The target was a protein from Pseudomonadota, possibly a single domain, annotated as a large exoprotein involved in heme utilization or adhesion. The binding site was mostly helical, with exposed hydrophobic side chains among many charged ones.

Target sequence: MNLRSRYEQAVRELRARAQAMQREGLAAEAIARSLHAERIRLASHFKELTPEPYRSRIYERTLQVYGNEFGPSIEFLRASGKSWEAIIDSATRPGLPPPFD

The starting binder was an antibody Fv: VH: DVQLQESGPSLVKPSQTLSLTCSVTGDSVTSGFWSWIRKFPGNRLEYMGYVFTNGITNYNPSLKSRISITRDTSKNQYYLDLNSVTTEDTATYYCANNYSSYWGQGTLVTVSA VL: DIVLTQSPATLSVTPGNSVSLSCRASQSVEVLLHWYQQKSHESPRLLIKYATYLLSGIPSRFSGSGSGTDFTLSINSVETEDFGMYFCQQLLTNPKTFGGGTKLEIK

Computed backbone of the complex, before any changes:
Amino acid sequence: MNLRSRYEQAVRELRARAQAMQREGLAAEAIARSLHAERIRLASHFKELTPEPYRSRIYERTLQVYGNEFGPSIEFLRASGKSWEAIIDSATRPGLPPPFD
Amino acid sequence: DVQLQESGPSLVKPSQTLSLTCSVTGDSVTSGFWSWIRKFPGNRLEYMGYVFTNGITNYNPSLKSRISITRDTSKNQYYLDLNSVTTEDTATYYCANNYSSYWGQGTLVTVSA
Amino acid sequence: DIVLTQSPATLSVTPGNSVSLSCRASQSVEVLLHWYQQKSHESPRLLIKYATYLLSGIPSRFSGSGSGTDFTLSINSVETEDFGMYFCQQLLTNPKTFGGGTKLEIK
Repeated sequence: MNLRSRYEQAVRELRARAQAMQREGLAAEAIARSLHAERIRLASHFKELTPEPYRSRIYERTLQVYGNEFGPSIEFLRASGKSWEAIIDSATRPGLPPPFD
Repeated sequence: DVQLQESGPSLVKPSQTLSLTCSVTGDSVTSGFWSWIRKFPGNRLEYMGYVFTNGITNYNPSLKSRISITRDTSKNQYYLDLNSVTTEDTATYYCANNYSSYWGQGTLVTVSA
Repeated sequence: DIVLTQSPATLSVTPGNSVSLSCRASQSVEVLLHWYQQKSHESPRLLIKYATYLLSGIPSRFSGSGSGTDFTLSINSVETEDFGMYFCQQLLTNPKTFGGGTKLEIK
């Protein structure tokens, strides 16, 4: 299993965890904070495993868009108008893997 | 694996520029985050800043008017220049790769008349 | 600037006992917190990335936990080589501030 597939599988596991927490009746804010934190940790770990030149491309874009190496904070997302539900969805969506190819 | 080593003067006079070199083996300074950190007497650590791929820099705001971090990819080295030093800049200076466990050995720089 | 407060400032322990070191942030740093060890006359050594990731080669008696503002470094069954300074660092915002450190010393 290549690095991209491993990352996408780990993100799908976060989605399953989010759905379980929703079924248990946890508040959307609590779920969003938990999954966003886990997504930052997961993404940071996989970026460090990503070979050059791809690792630098990811960080360069993140720095250009957000002014930091790790992407938007939950406070930034809330200030920009994102709902808790939108934050859960983006944290658990497998659609932004490190660029390979 | 990756090794970093600081070099430069151990004594600098007030008002001068402190200039240090970090020599890197086992990795290329062309890409990644290449940092300077200092430790003051009394065990206080201060993150000074980094240079990143394509020359992007990020500096501690308290140093922004005095600091420059640059690199020479042909020598696989990166540099710290700190202008207009005072005795309060006396510290052990470390170079470090920001996202790895690799630090240099550190070099004590004393700022004294 | 985000202030990281480490406690206790000094922790005296008999080898074989377990300890916990605290790092508290003045505002949330999510999971963007690293732990370092610095022994006398040595450079800092990274122990834990992103609050919980133990680096390869670091003994399994070390572990990290926490998120947001409250973080803990735990050492199960302290060994004599573990004595020294421990620092936390937040990576969320510039400047990437360090805590003031906890000195782990023999009781």

H: and L: mark the binder's heavy and light chains, each numbered sequentially, and unprefixed residues belong to the target. Every structure and binding change here was computed, not observed in an experiment. Each variant was built on the best design so far, called the reference.

## Variant 1: H:Tyr99 and L:Leu32

With arginine in place of H:Tyr99 (CDR-H3) and lysine in place of L:Leu32 (CDR-L1), the variant showed poorer predicted binding. The tyrosine had packed against Glu48, Tyr59, Glu69 and Phe70. Arginine instead formed a salt bridge with Glu48 and hydrogen bonds to Ser44 and Tyr59, while lysine kept leucine's contact with Phe70 but lost Ile40. Charges may have suited this hydrophobic patch poorly, though neither change was tested alone.

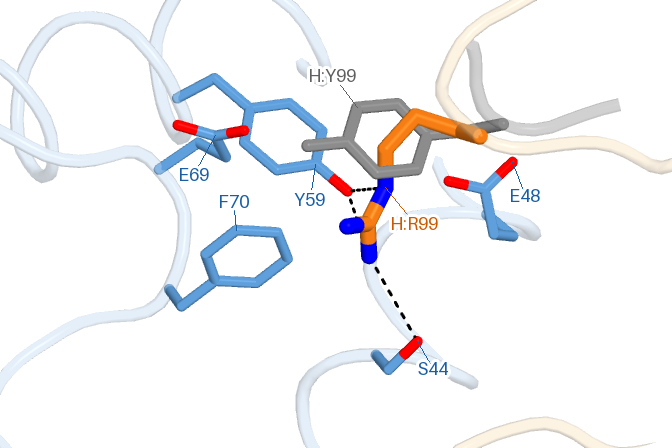
Arginine in place of H:Tyr99 near Ser44, Glu48, Tyr59, Glu69 and Phe70, with the old side chain gray, the new one orange and the target blue. Each close-up shows one of several predicted models, with close polar atoms joined by dashes; the text follows the consensus of the predictions, so the two can differ.

## Variant 2: H:Tyr99

Aspartate in place of H:Tyr99 seemed inconsequential for predicted binding. The ring's packing vanished and a negative charge sat close to Glu48, while H:Ser31 gained contact with Glu52. Apparently the tyrosine was dispensable.

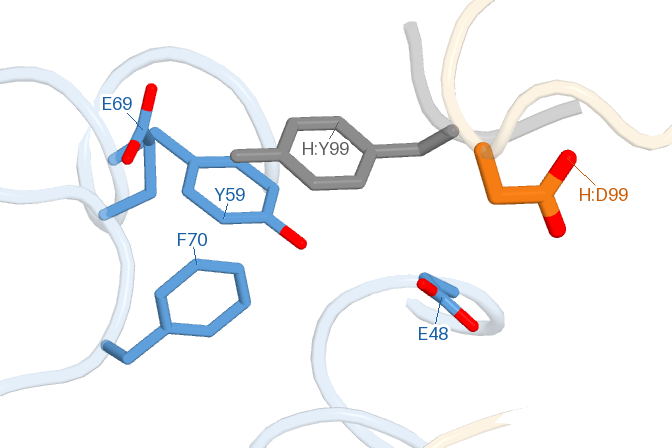
Aspartate in place of H:Tyr99, with Glu48, Tyr59, Glu69 and Phe70.

## Variant 3: L:Lys96

Bearing isoleucine in place of L:Lys96 (CDR-L3), the binder was predicted to bind far less strongly. Lysine had made a salt bridge with Glu69, which a hydrocarbon side chain cannot do. The variant could not be placed confidently on the target, so its contacts were unknown.

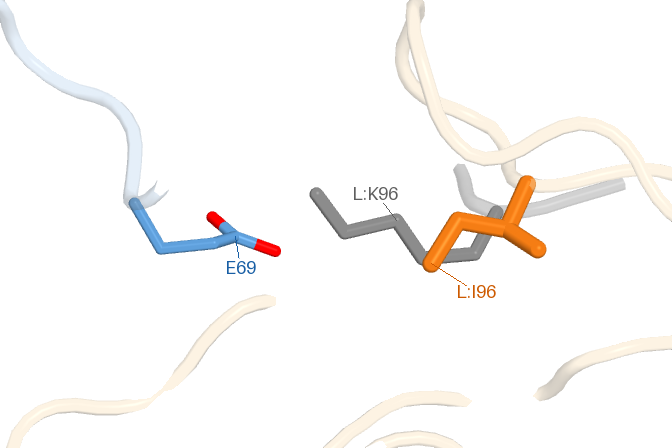
Isoleucine in place of L:Lys96, with Glu69.

## Variant 4: L:Leu32 and L:Tyr50

Aspartate in place of L:Leu32, with arginine in place of L:Tyr50 (CDR-L2), came out far weaker than the reference in the prediction. No reliable complex emerged. Leucine had covered Ile40 and Phe70, and tyrosine had rested on Arg41, Ser44 and Phe70, so the pair plausibly swapped useful packing for poorly accommodated charges.

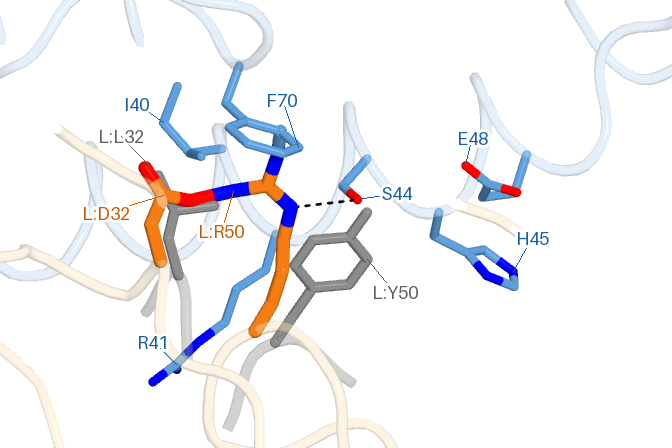
Aspartate in place of L:Leu32 and arginine in place of L:Tyr50, with Ile40, Arg41, Ser44, His45, Glu48 and Phe70.

## Variant 5: L:Lys96

The computed effect of tyrosine in place of L:Lys96 was strongly unfavorable, and the binding geometry was left uncertain. Tyrosine can donate a hydrogen bond but, like isoleucine, lacks a positive charge. That pointed again to the salt bridge with Glu69.

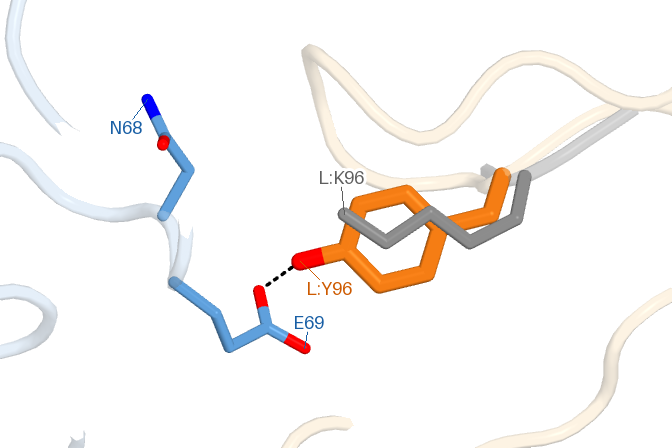
Tyrosine in place of L:Lys96, with Asn68 and Glu69.

## Variant 6: L:Leu32 and L:Leu91

The variant with asparagine in place of L:Leu32 and methionine in place of L:Leu91 (CDR-L3) showed much poorer predicted binding. It settled into no trustworthy orientation. Both leucines had packed against Phe70, and a polar amide or a more flexible chain may have fitted that ring less well.

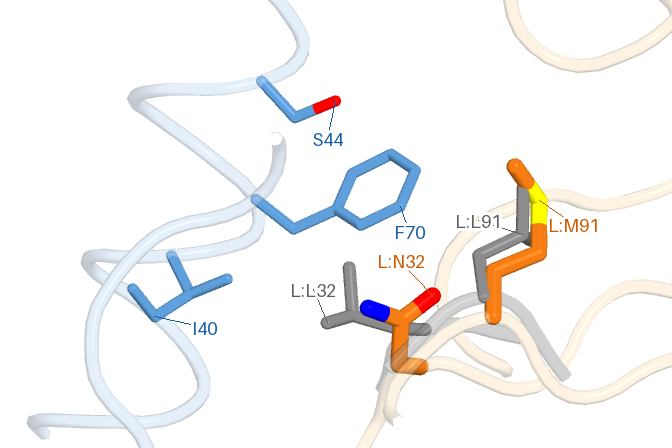
Asparagine in place of L:Leu32 and methionine in place of L:Leu91, with Ile40, Ser44 and Phe70.

## Variant 7: H:Phe52 and H:Asn54

In CDR-H2, leucine in place of H:Phe52 together with tryptophan in place of H:Asn54 appeared highly unfavorable to modelled binding. Phenylalanine had lain across Ser56, Tyr59, Glu60 and Leu63, and asparagine had hydrogen-bonded to Glu60. Lost ring packing or added bulk could have been responsible, but there was no dependable structure to inspect.

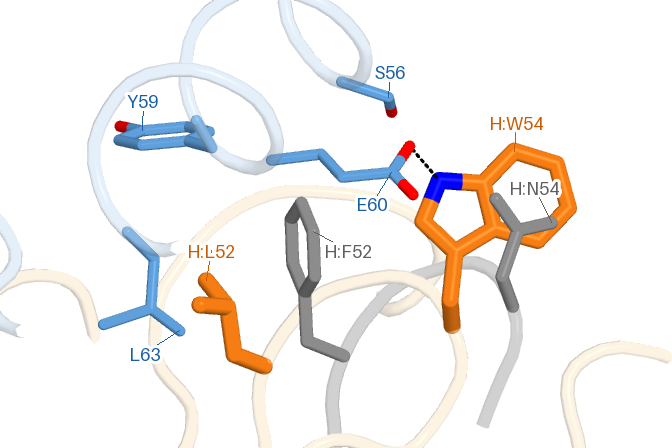
Leucine in place of H:Phe52 and tryptophan in place of H:Asn54, with Ser56, Tyr59, Glu60 and Leu63.

## Variant 8: H:Gly32, L:Glu30 and L:Lys96

Carrying glutamine in place of H:Gly32 (CDR-H1), tyrosine in place of L:Glu30 (CDR-L1) and leucine in place of L:Lys96, the binder was expected to bind much less strongly. Its placement was unresolved. Glycine had only grazed Glu52 and Ser56, whereas glutamate had hydrogen-bonded to His36 and the Ile74 backbone. Losing the lysine could have sufficed, so the other changes could not be judged.

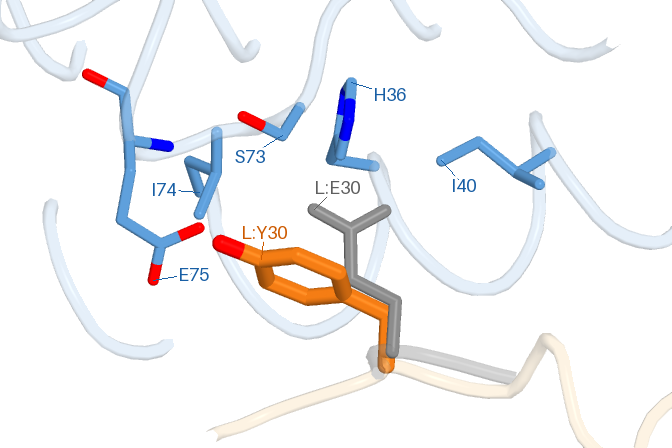
Tyrosine in place of L:Glu30, overlaid on the reference's pose, with His36, Ile40, Ser73, Ile74 and Glu75.

## Variant 9: H:Tyr99

Against the reference, histidine in place of H:Tyr99 was predicted to be stronger. The smaller ring still packed on Glu69 and Phe70 but no longer on Glu48 or Tyr59. H:Ser31 gained contact with Glu52, as it had with aspartate here, so the contacts did not readily explain the gain. This became the reference.

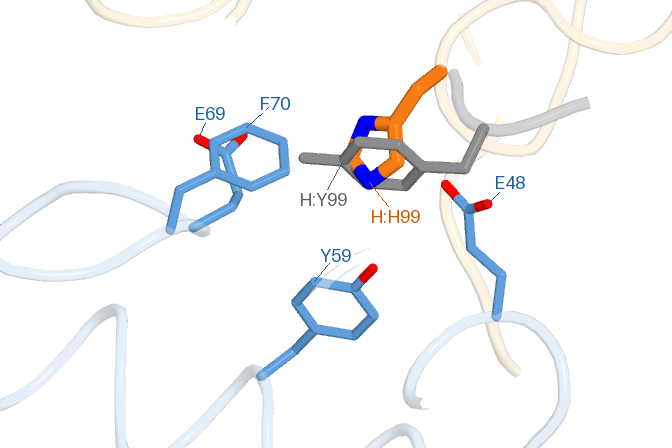
Histidine in place of H:Tyr99, with Glu48, Tyr59, Glu69 and Phe70.

## Variant 10: H:Asn54, L:Thr52 and L:Leu92

Arginine in place of H:Asn54, serine in place of L:Thr52 (CDR-L2) and lysine in place of L:Leu92 (CDR-L3) had a favorable computed effect. Asparagine, by now only brushing Glu60, gave way to a salt bridge with it. Lysine paired with Glu75, where leucine had merely skimmed Asn68. Serine kept threonine's hydrogen bond to Arg41 without its packing. Complementing the target's acidic residues may have helped, and all three changes entered the reference.

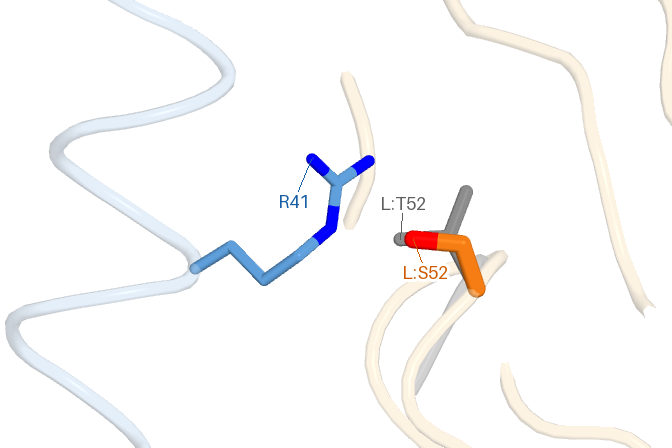
Serine in place of L:Thr52, with Arg41.

## Variant 11: H:Ser31

The variant with threonine in place of H:Ser31 (CDR-H1) showed essentially unchanged predicted binding. Threonine kept the packing on Glu52 and reached Ser56, but lost serine's hydrogen bond to Glu52. It looked like an even trade and was not kept.

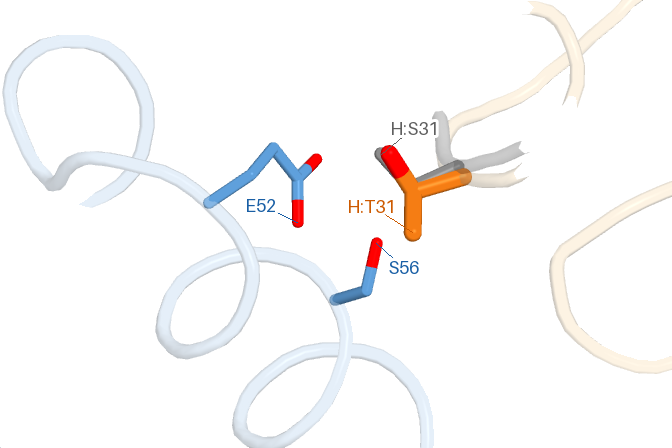
Threonine in place of H:Ser31, with Glu52 and Ser56.

## Variant 12: H:Gly32, L:Tyr50 and L:Leu91

Alanine in place of both H:Gly32 and L:Tyr50, with phenylalanine in place of L:Leu91, seemed very unfavorable to predicted binding. L:Ala50 held on to Arg41 but lost the ring's packing on Ser44 and Phe70 and its hydrogen bond to Glu48. H:Ala32 hardly touched the target, L:Phe91 still met Phe70, and L:Glu30 lost His36 and Ile40. The missing tyrosine was a likely, though unproven, cause.

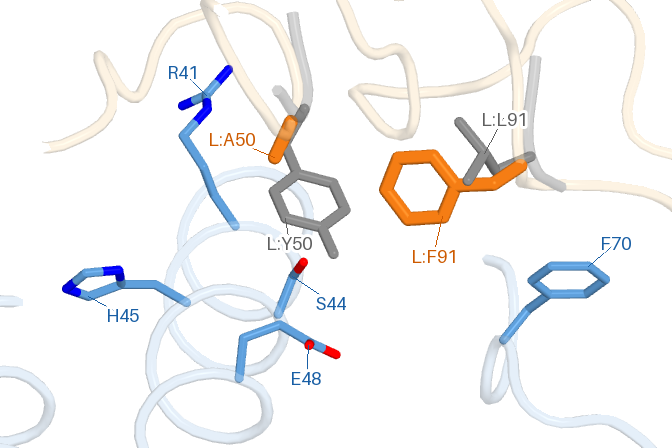
Alanine in place of L:Tyr50 and phenylalanine in place of L:Leu91, with Arg41, Ser44, His45, Glu48 and Phe70.

## Variant 13: H:Phe52, L:Leu91 and L:Lys96

Given tyrosine in place of H:Phe52, methionine in place of L:Leu91 and leucine in place of L:Lys96, the binder was modelled as binding far less strongly. Tyrosine still packed on Tyr59 and Leu63 and added hydrogen bonds to the Ser56 and Glu60 backbone, while methionine stayed on Phe70. Leucine found no stable partner, and H:Tyr50 also lost its packing on Glu69. The missing salt bridge was again the main suspect.

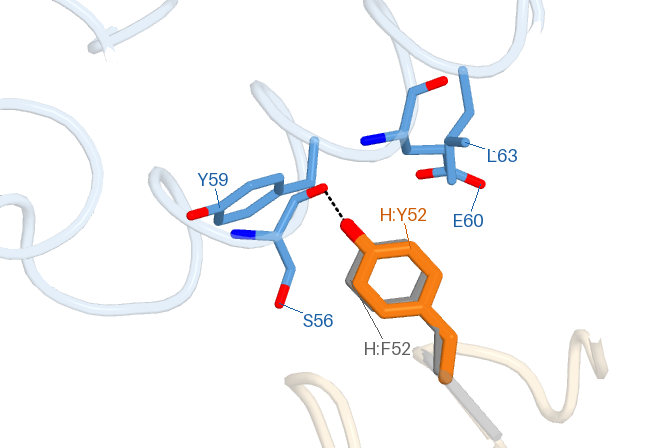
Tyrosine in place of H:Phe52, with Ser56, Tyr59, Glu60 and Leu63.

## Variant 14: H:Arg54

Asparagine in place of H:Arg54, a reversion, was computed to be roughly equivalent to the reference. A hydrogen bond replaced the salt bridge to Glu60, and L:Lys49 lost its pairing with Glu48. This suggested that variant 10 owed its gain mainly to the light-chain changes. Arginine stayed in the reference.

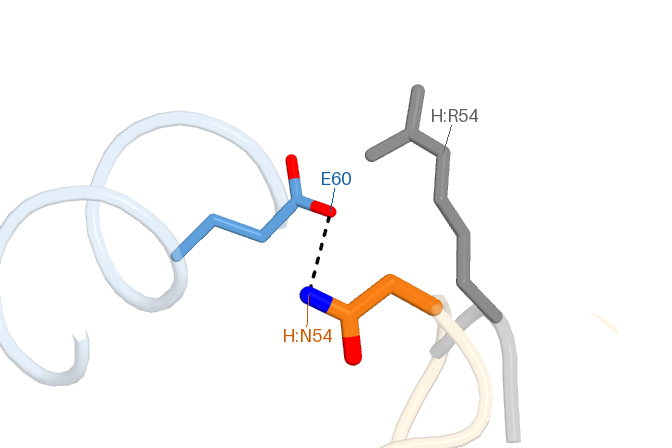
Asparagine in place of H:Arg54, with Glu60.

## Variant 15: H:Ser31 and L:Tyr53

The predicted effect of threonine in place of H:Ser31 plus isoleucine in place of L:Tyr53 (CDR-L2) was favorable. Threonine repeated its earlier trade, and isoleucine packed on Arg41 and His45 as tyrosine had. Hydrogen bonds appeared from the H:Gly32 backbone to Ser56 and from H:His99 to Tyr59. Since threonine alone had been neutral, isoleucine probably mattered, alone or in combination, perhaps by letting the binder seat differently. Both changes were kept.

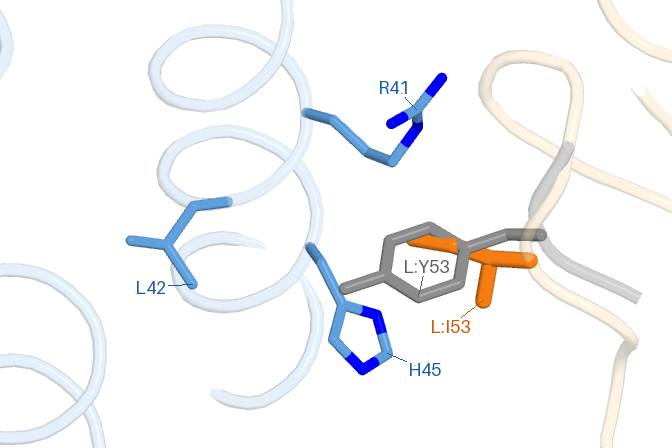
Isoleucine in place of L:Tyr53, with Arg41, Leu42 and His45.

## The resulting design

Variant 15 was the best overall, with a confidently modelled interface and far better predicted binding than the start. It carried H:Thr31, H:Arg54, H:His99, L:Ser52, L:Ile53 and L:Lys92.

Final sequence: VH: DVQLQESGPSLVKPSQTLSLTCSVTGDSVTTGFWSWIRKFPGNRLEYMGYVFTRGITNYNPSLKSRISITRDTSKNQYYLDLNSVTTEDTATYYCANNHSSYWGQGTLVTVSA VL: DIVLTQSPATLSVTPGNSVSLSCRASQSVEVLLHWYQQKSHESPRLLIKYASILLSGIPSRFSGSGSGTDFTLSINSVETEDFGMYFCQQLKTNPKTFGGGTKLEIK

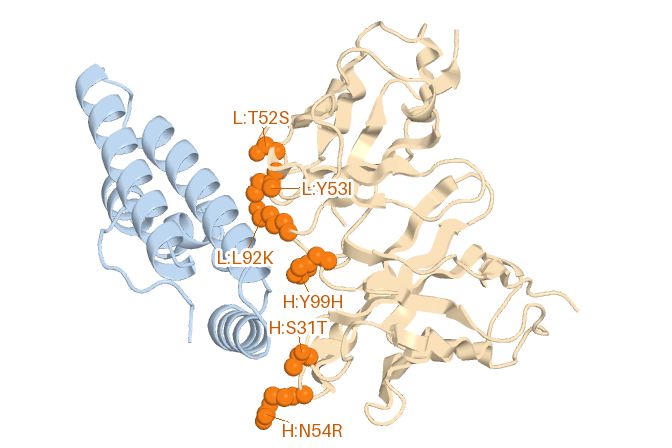
The final complex, with the target pale blue, the binder pale orange and the side chains that differ from the start as orange spheres.

## What this target wants

The predictions most clearly favored L:Lys96 opposite Glu69: every uncharged replacement came with a large loss. They also favored nonpolar packing around Phe70 from L:Leu32, L:Leu91 and L:Tyr50, and H:Phe52 against Tyr59 and Leu63, although these positions were only changed in combinations.

The preferred designs had histidine at H:99, a compact hydrophobic residue at L:53, and lysine at L:92 facing Glu75, the last introduced alongside serine at L:52. H:31 accepted serine or threonine, and H:54 asparagine or arginine, so an extra salt bridge did not guarantee a gain. The predictions argued against leaving Glu69 without its positive partner and, more tentatively, against putting polar groups at L:32 or removing the ring at L:50.